# Side-chain changes in a minibinder against an AbiEi family antitoxin domain

The site studied here posed a problem of mixed chemistry. Its helices displayed leucine, valine and tryptophan side chains, which suit a nonpolar partner, close beside arginines and a glutamate, which are costly to remove from water unless they find a polar one. The target was a type IV toxin-antitoxin system AbiEi family antitoxin domain-containing protein from Geodermatophilaceae, possibly represented by a single domain, and the binder was a 64-residue minibinder. All structures and outcomes were computational predictions, and none was measured in a laboratory.

Target sequence: MTHDPAVSVGPDGWATWEALTARVGRGTVARWVAGGGLVRLYPGVYAVPGLAEDWRLRVEAAVCACDGVVSHRSALALGELTPPGGSVHLTVGHARSGRGTPGVVLHRTRALEVGIRRVDGLPVSCPERAVVDAWGSPGGLQRAEVRSAAIDAVRHRLCGPRELLAEVERRP

Starting binder sequence: MEDDEKDDKDKKKGKSKKKSKKRYAKLLLGFIYFIALANMSPEEQKEFKKQFDKIWKKLKKKAQ

In silico complex, binder last:
């Protein structure tokens, strides 16, 4: 049976090394990568070449690779409050070992459980946390862009001034 | 140039990160207050201001 890379990756447009090698074997996956049939997005995570540049796909794959919460600039971008950056911003627990990977910025927190929402199945920081996170670590956003995101989040009722204030108070 | 820079970078990164968070928190509080004035009724603003003042006083004490 011919295994098309796109069929083997599945409808998400990306898959893990473990899933792919279970479906078609290590040799086939290696040949697809060498031949340009698959693109390695992150360690252990591969995508169909035509979809590898899609920012939403890169976010999904990054969450899988790093087991993190979409945060900071990336959470704001999922809410269409800012443009996406070149890197995916994730937040992980402070005890998580490991280093960053190209294309992903990892932020560590002792309060990972706070303000997690689901956006199309992805764990994402709530708008007020994302604003306050980006205020301190903008990921290439200008201060005016973070300000506009906060104003827009409140005007669109994604959060309110009290929620923003409570987030500032929660921080150490 | 790089030899001494390494040690200073590590210390500056740690201290600068914490000091930057406090500075950003104060600036952010002022901006959040501005958003509240633009988006809340006078009654909502009264309750908001009580909470704001508590947080603001905590930041002033810590800065001293």
């Amino acid at each position: 049976m011919t295994h098309d890379p796109a069929v083997s990756v599945g409808p998400d447009g990306w898959a893990t090394w473990e899933a792919l090698t279970a479906r078609v074997g290590r040799g086939t996956v290696a040949r697809w990568v060498a031949g340009g049939g698959l693109v390695r997005l992150y360690p252990g995570v591969y995508a169909v070449p035509g979809l590898a540049e899609d920012w939403r796909l890169r976010v999904e794959a990054a969450v899988c690779a790093c087991d993190g919460v979409v945060s900071h600039r990336s959470a704001l971008a999922l809410g269409e409050l800012t443009p996406p950056g070149g890197s995916v911003h994730l937040t992980v627990g402070h005890a998580r070992s490991g280093r960053g990977t190209p294309g992903v910025v990892l932020h560590r927190t002792r309060a990972l459980e706070v303000g997690i929402r689901r956006v199309d199945g992805l764990p994402v920081s709530c708008p007020e946390r994302a604003v306050v996170d980006a205020w301190g670590s903008p990921g290439g956003l200008q201060r005016a862009e973070v300000r506009s995101a906060a104003i827009d989040a409140v005007r669109h009722r994604l959060c309110g001034p009290r929620e923003l204030l409570a987030e500032v108070e929660r921080r150490p | 140039m790089e030899d001494d820079e390494k040690d200073d970078k590590d210390k500056k990164k740690g201290k600068s990160k914490k000091k930057s968070k406090k500075r950003y928190a104060k600036l952010l509080l002022g901006f959040i207050y501005f958003i509240a004035l633009a988006n809340m009724s006078p009654e909502e603003q009264k309750e908001f201001k009580k909470q704001f003042d508590k947080i603001w006083k905590k930041l002033k004490k810590k800065a001293q």

Below, residues numbered up to 64 belong to the binder, and higher numbers to the target. In the starting model, binder helix 1 ran from the target's W135 toward V154 and P161, a short loop carried M40, and helix 2 lay along the target's R162, L165 and E169. Each variant was built on and compared with the working design, meaning the best design up to that point.

## The central nonpolar patch

With I32->T, F48->K and I55->M, predicted binding came out far weaker than for the starting design. All three original residues had rested against the target's L165, with I32 also reaching L164, F48 reaching P161 and R162, and I55 reaching E169. The variant could not be placed reliably on the target. A hydroxyl and a positive charge were probably poor substitutes on this oily surface, although no single change could be blamed.

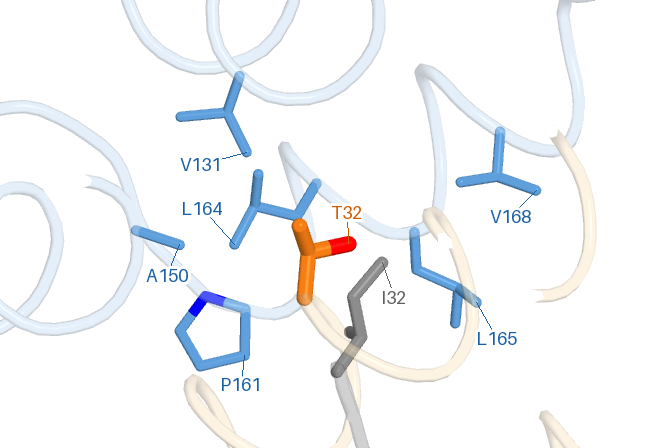
I32->T, laid onto the earlier design's pose near target L164 and L165, with the old side chain in gray, the new one in orange and target residues in blue. Here and below, any dashes link polar atoms that lie close in one sampled model; the text goes by what most predictions agree on, which may be fewer bonds.

The variant carrying Y24->F, I32->M and F52->A was predicted to bind much less strongly than the working design, and its position was also uncertain. Y24 had made a backbone hydrogen bond with the target's W135, while I32 and F52 both covered L165. Alanine removed a whole ring and methionine replaced a branched side chain with a flexible one, either of which might have loosened the core.

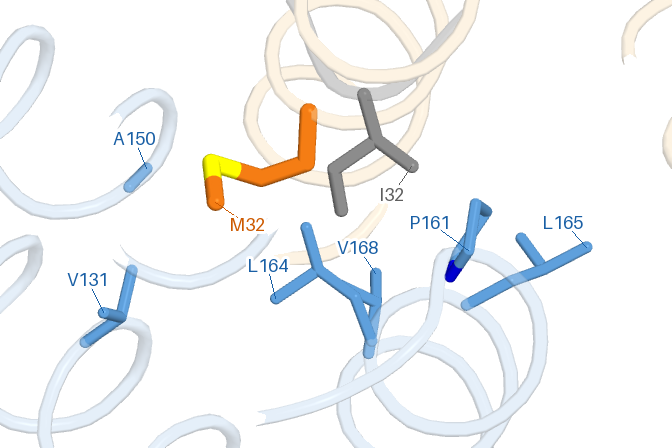
I32->M with target P161, L164, L165 and V168.

## The flanks around target W135 and E169

Introducing F31->Y, M40->L and F48->Y sharply lowered the predicted affinity. Y31 stayed against the target's W135 and R147 and hydrogen bonded to the latter, but lost I151, which I35 picked up. L40 kept P161 without reaching R162, and Y48 had the same neighbors as F48. Elsewhere, L28 parted from V168. The new hydrogen bond evidently did not offset the combined cost, which may have included partly burying the added hydroxyls.

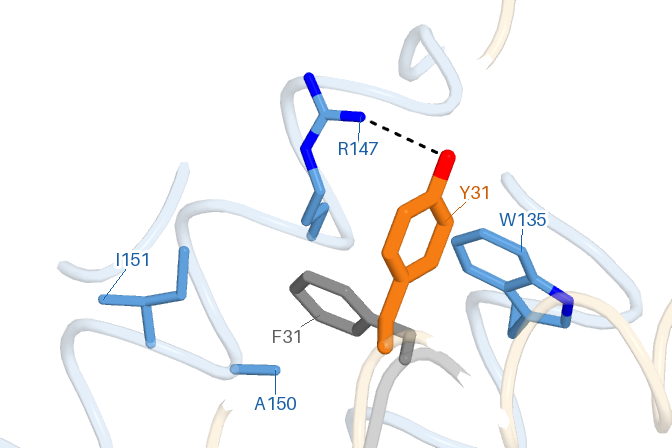
F31->Y with target W135, R147, A150 and I151.

With Y24->L, L28->S and Q51->N, modelled binding was far weaker, and no dependable arrangement of the complex emerged. L28 had sat among the target's V132, W135 and V168, a nonpolar hollow that a small polar serine would be unlikely to fill. The variant also removed the ring at position 24 and shortened the side chain that had hydrogen bonded to E169, so the cause remained unresolved.

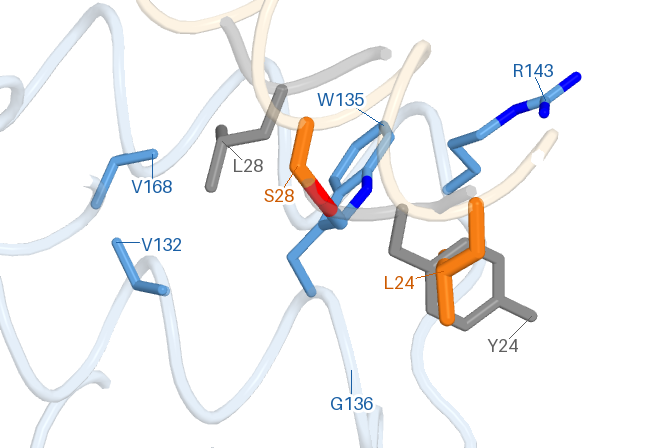
L28->S and Y24->L with target V132, W135, R143 and V168.

The Q51->W variant was expected to bind much less strongly than the working design. Glutamine had leaned on the target's L165 while hydrogen bonding to E169. With tryptophan there was no trustworthy pose from which to read new contacts. The rigid indole may have been hard to accommodate among the side chains that surrounded it in this design.

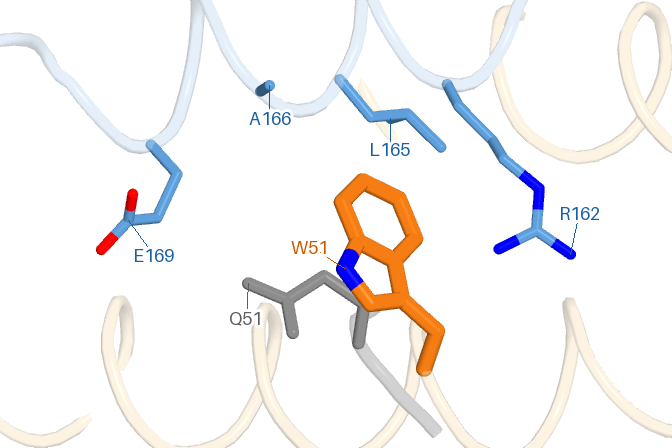
Q51->W with target R162, L165, A166 and E169.

Introducing F31->I left the predicted affinity about the same. Isoleucine preserved the contacts with the target's W135 and R147, and although it no longer reached I151, the binder's I35 now did. An aromatic ring therefore seemed dispensable here, perhaps because a neighbor could make up the shortfall. The change was not carried forward.

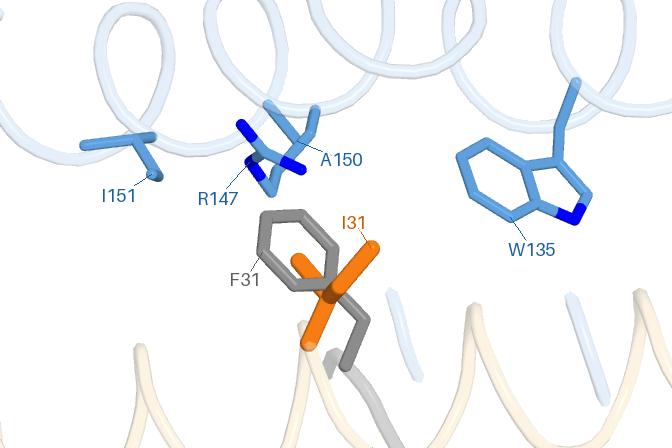
F31->I with target W135, R147, A150 and I151.

## Helix 1 and its flanking loops

With L28->F, I32->S and I35->E, computed binding came out far weaker, and the binder's placement was unreliable. These residues had formed a nonpolar stripe along helix 1, with L28 at the target's V132, W135 and V168, I32 at L164 and L165, and I35 at A150 and V154. Enlarging one end while making the rest polar or charged plausibly spoiled the fit of the whole stripe.

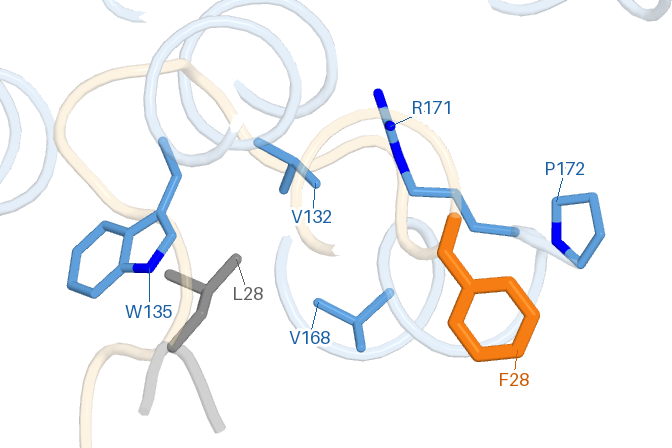
L28->F, laid onto the earlier design's pose, with target V132, W135 and V168.

The variant with N39->D, M40->I and E47->L was predicted to bind much less strongly. D39 retained the target's V154, added P161 and formed a salt bridge with R157. I40 touched P161 but gave up R162, and position 47 only grazed R162 as either residue. The contacts did not clearly explain so large a loss, though a carboxylate beside valine and proline may have paid more for leaving water than the salt bridge returned.

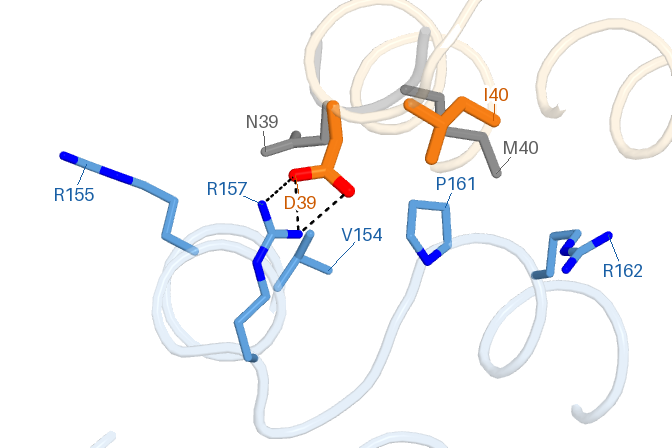
N39->D and M40->I with target V154, R157, P161 and R162.

Introducing L28->F alone greatly lowered the predicted affinity. Phenylalanine met the same target residues as leucine, V132, W135 and V168, but the binder's F31 lost its contact with W135. The hollow appeared to be sensitive to shape as well as polarity, with the larger ring fitting at its neighbor's expense.

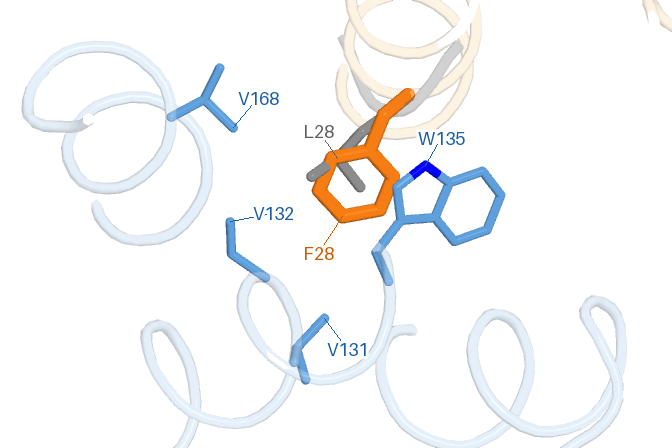
L28->F with target V131, V132, W135 and V168.

With N39->F, predicted binding came out stronger than for the working design. Asparagine, at the end of helix 1, had touched only the target's V154. Phenylalanine spread across I151, V154 and R155, although I35 lost A150. The ring probably extended the buried surface over a nonpolar edge that the small amide had left open, and an arginine's long side chain can also lie well against an aromatic face. This variant became the working design.

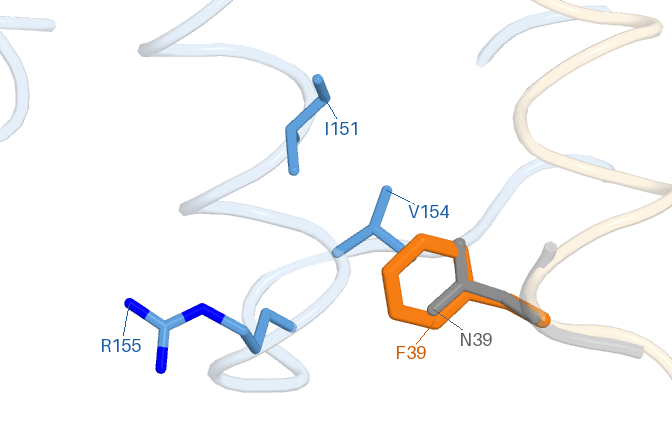
N39->F with target I151, V154 and R155.

The variant combining I32->V, A36->L and F52->K was predicted to bind far less strongly than this new working design, and no convincing complex was obtained. Valine shortened the side chain facing the target's L164 and L165, leucine added bulk where A36 had closely approached P161, and lysine replaced a ring beside L165 with a charge. A gap, crowding or charge burial could each have contributed.

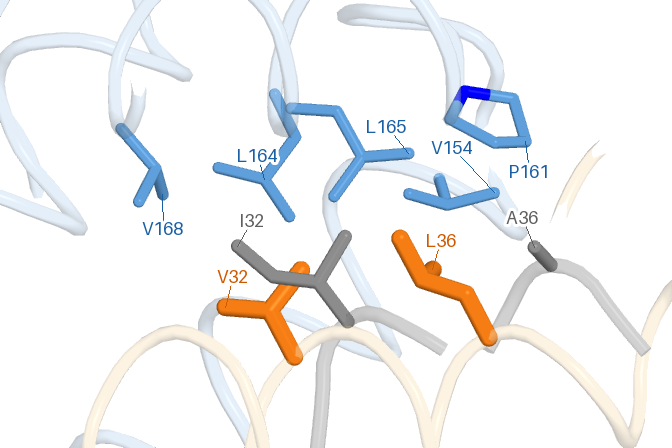
I32->V and A36->L with target P161, L164, L165 and V168.

Introducing K6->N kept the expected affinity roughly unchanged. Neither residue made lasting contact with the target from this position in the binder's N-terminal loop, consistent with the lack of effect. The working design kept K6.

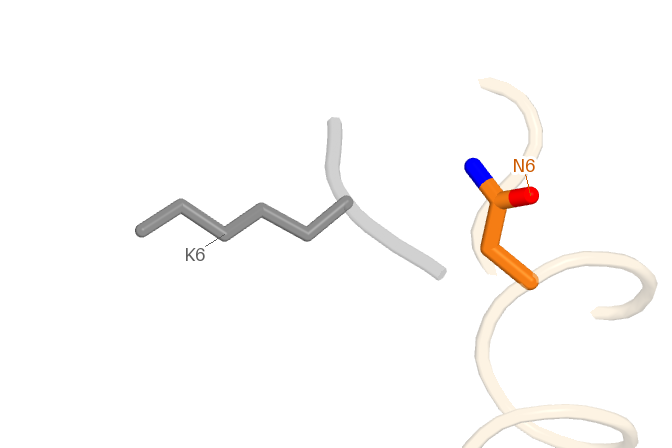
K6->N, with the old binder laid onto the new pose and no target residue near enough to be drawn.

With I32->M alone, modelled binding was far weaker. Methionine retained the target's L164 but exchanged L165 for V168, and the binder's A36 came away from P161. Since both side chains are nonpolar, shape was the likelier cause. Isoleucine's particular length and branching seemed to suit this spot, in keeping with the poor predictions for the combinations containing threonine, serine or valine.

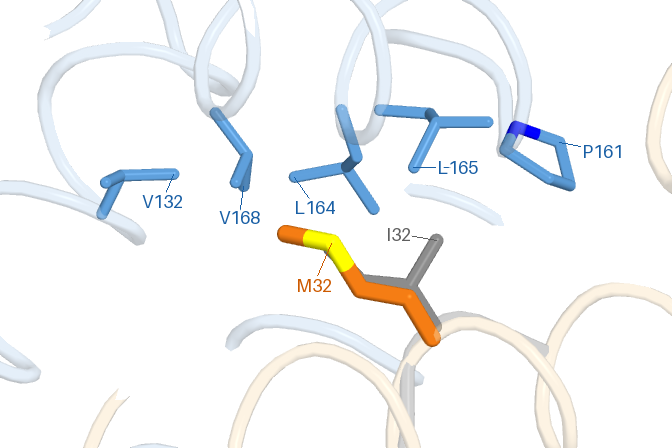
I32->M with target P161, L164, L165 and V168.

## The target surface from P161 to P172 and the neighboring W135

The variant with L29->Y, F48->W and F52->R was predicted to bind much less strongly than the working design. Y29 and R52 made no persistent target contacts, where their predecessors had covered V168 and L165, respectively. W48 kept L165 but lost P161 and R162. The binder shifted, gaining hydrogen bonds from Y24 to R171 and from the L27 backbone to W135, plus a contact between F31 and V131. Meanwhile L28 left V132 and W135, and Y24 left R143. The new interactions apparently could not replace the original nonpolar fit.

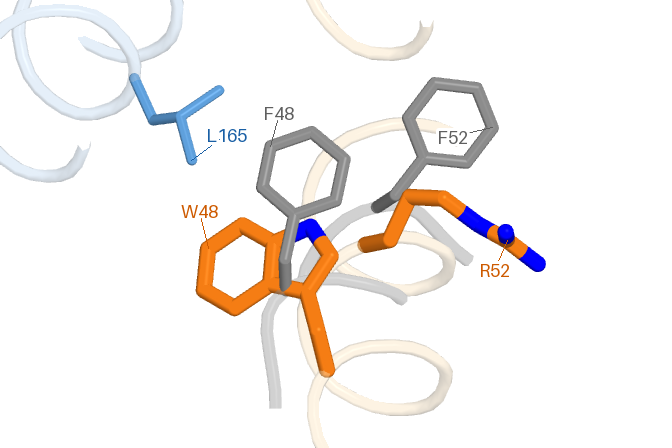
F48->W and F52->R beside target L165, with the old binder laid onto the new pose.

Introducing M40->L made little difference to the predicted affinity. In the working design M40 touched the target's P161, and leucine did likewise, although the distant contact between Y24 and R143 was lost. This loop position seemed to accept either nonpolar side chain, suggesting that leucine had not been the main problem in the earlier variant with two new tyrosines. M40 was retained.

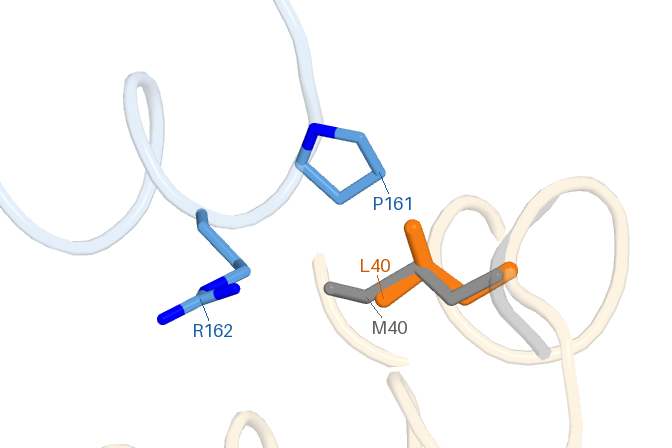
M40->L with target P161 and R162.

With F48->H, computed binding came out far weaker. Phenylalanine had spanned the target's P161, R162 and L165, whereas histidine touched only L165. The binder moved, bringing I32 to V168 and letting K62 hydrogen bond to the P172 backbone, but separating Y24 from R143, L28 from V132 and L29 from V168. The smaller, more polar ring probably failed to hold helix 2 in place, with consequences that reached helix 1.

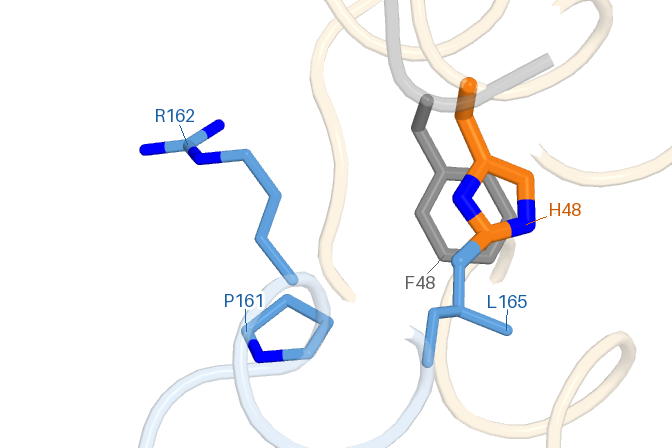
F48->H with target P161, R162 and L165.

The variant carrying I35->L, Q51->W and I55->V was predicted to bind more strongly than the working design, and replaced it. W51 kept the contact with the target's L165 and a hydrogen bond to E169, while also lying against R162, A166 and E169 itself. V55 retained L165 and E169. L35 only brushed I151, V154, P161 and L164, where I35 had rested on V154 and P161. The pose shifted, K62 gained hydrogen bonds to the backbone of R171 and P172, and K54 lost a salt bridge with E169.

Tryptophan offers both a broad face and a hydrogen bond donor, yet Q51->W alone had fared very poorly in the starting design. The smaller V55, one helical turn away, may have made room for it, or L35 and F39 may have altered how the binder sat. The gain could be assigned only to the three changes together.

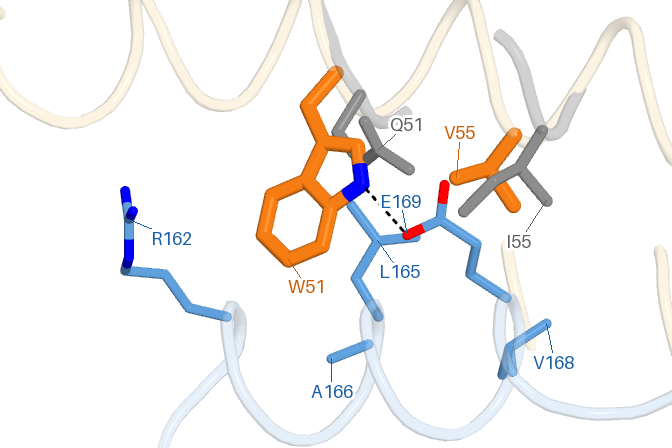
Q51->W and I55->V with target R162, L165, A166 and E169.

Introducing E5->D, L28->N and F31->L greatly lowered the predicted affinity and left the binder without a reliable position. E5 had no stable target contact, whereas L28 occupied the hollow at V132, W135 and V168, and F31 covered W135, R147, A150 and I151. Because position 31 had earlier tolerated isoleucine, the polar amide at position 28 was the likeliest cause, though it was not tested alone.

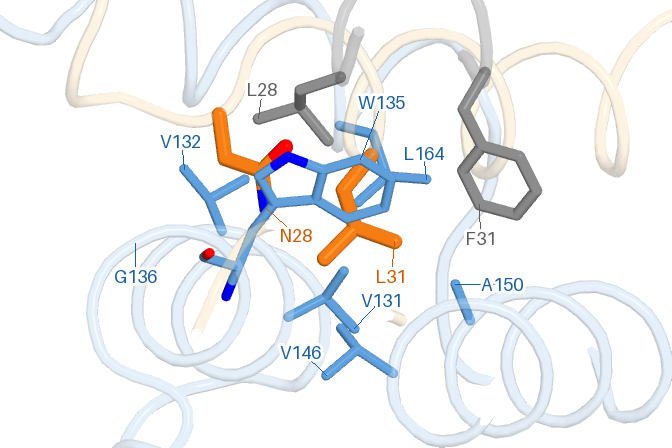
F31->L and L28->N, laid onto the earlier design's pose, with target V132, W135 and A150.

## The whole interface

The best design overall carried I35->L, N39->F, Q51->W and I55->V. It was predicted to bind more strongly than the starting design, and its interface was modelled with confidence.

Final binder sequence: MEDDEKDDKDKKKGKSKKKSKKRYAKLLLGFIYFLALAFMSPEEQKEFKKWFDKVWKKLKKKAQ

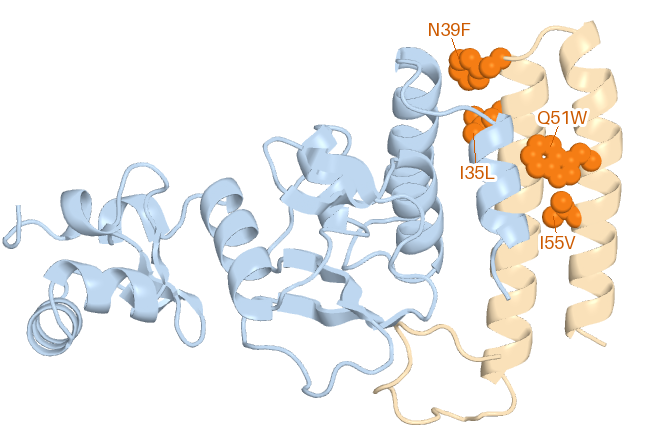
The final complex, with the target in pale blue, the binder in pale orange and the side chains that differ from the start as orange spheres.

The predictions favored a closely fitted nonpolar core: leucine at binder position 28 against the target's V132, W135 and V168, isoleucine at 32 against L164 and L165, and phenylalanine at 48 across P161, R162 and L165. L29, A36 and F52 completed this surface but were never changed singly. Position 31 accepted phenylalanine or isoleucine, and position 40 methionine or leucine.

At the edges, the models favored phenylalanine at 39 over the target's V154 and R155, and tryptophan at 51 beside E169, the latter only in a design that also had L35, F39 and V55. Polar contacts lay at the periphery, including the binder's K58 with E169 and K62 with the target backbone. The predictions argued against polar or charged residues in the core, against extra bulk at 28 or a flexible methionine at 32, and against trading nonpolar contact for an added hydrogen bond or salt bridge.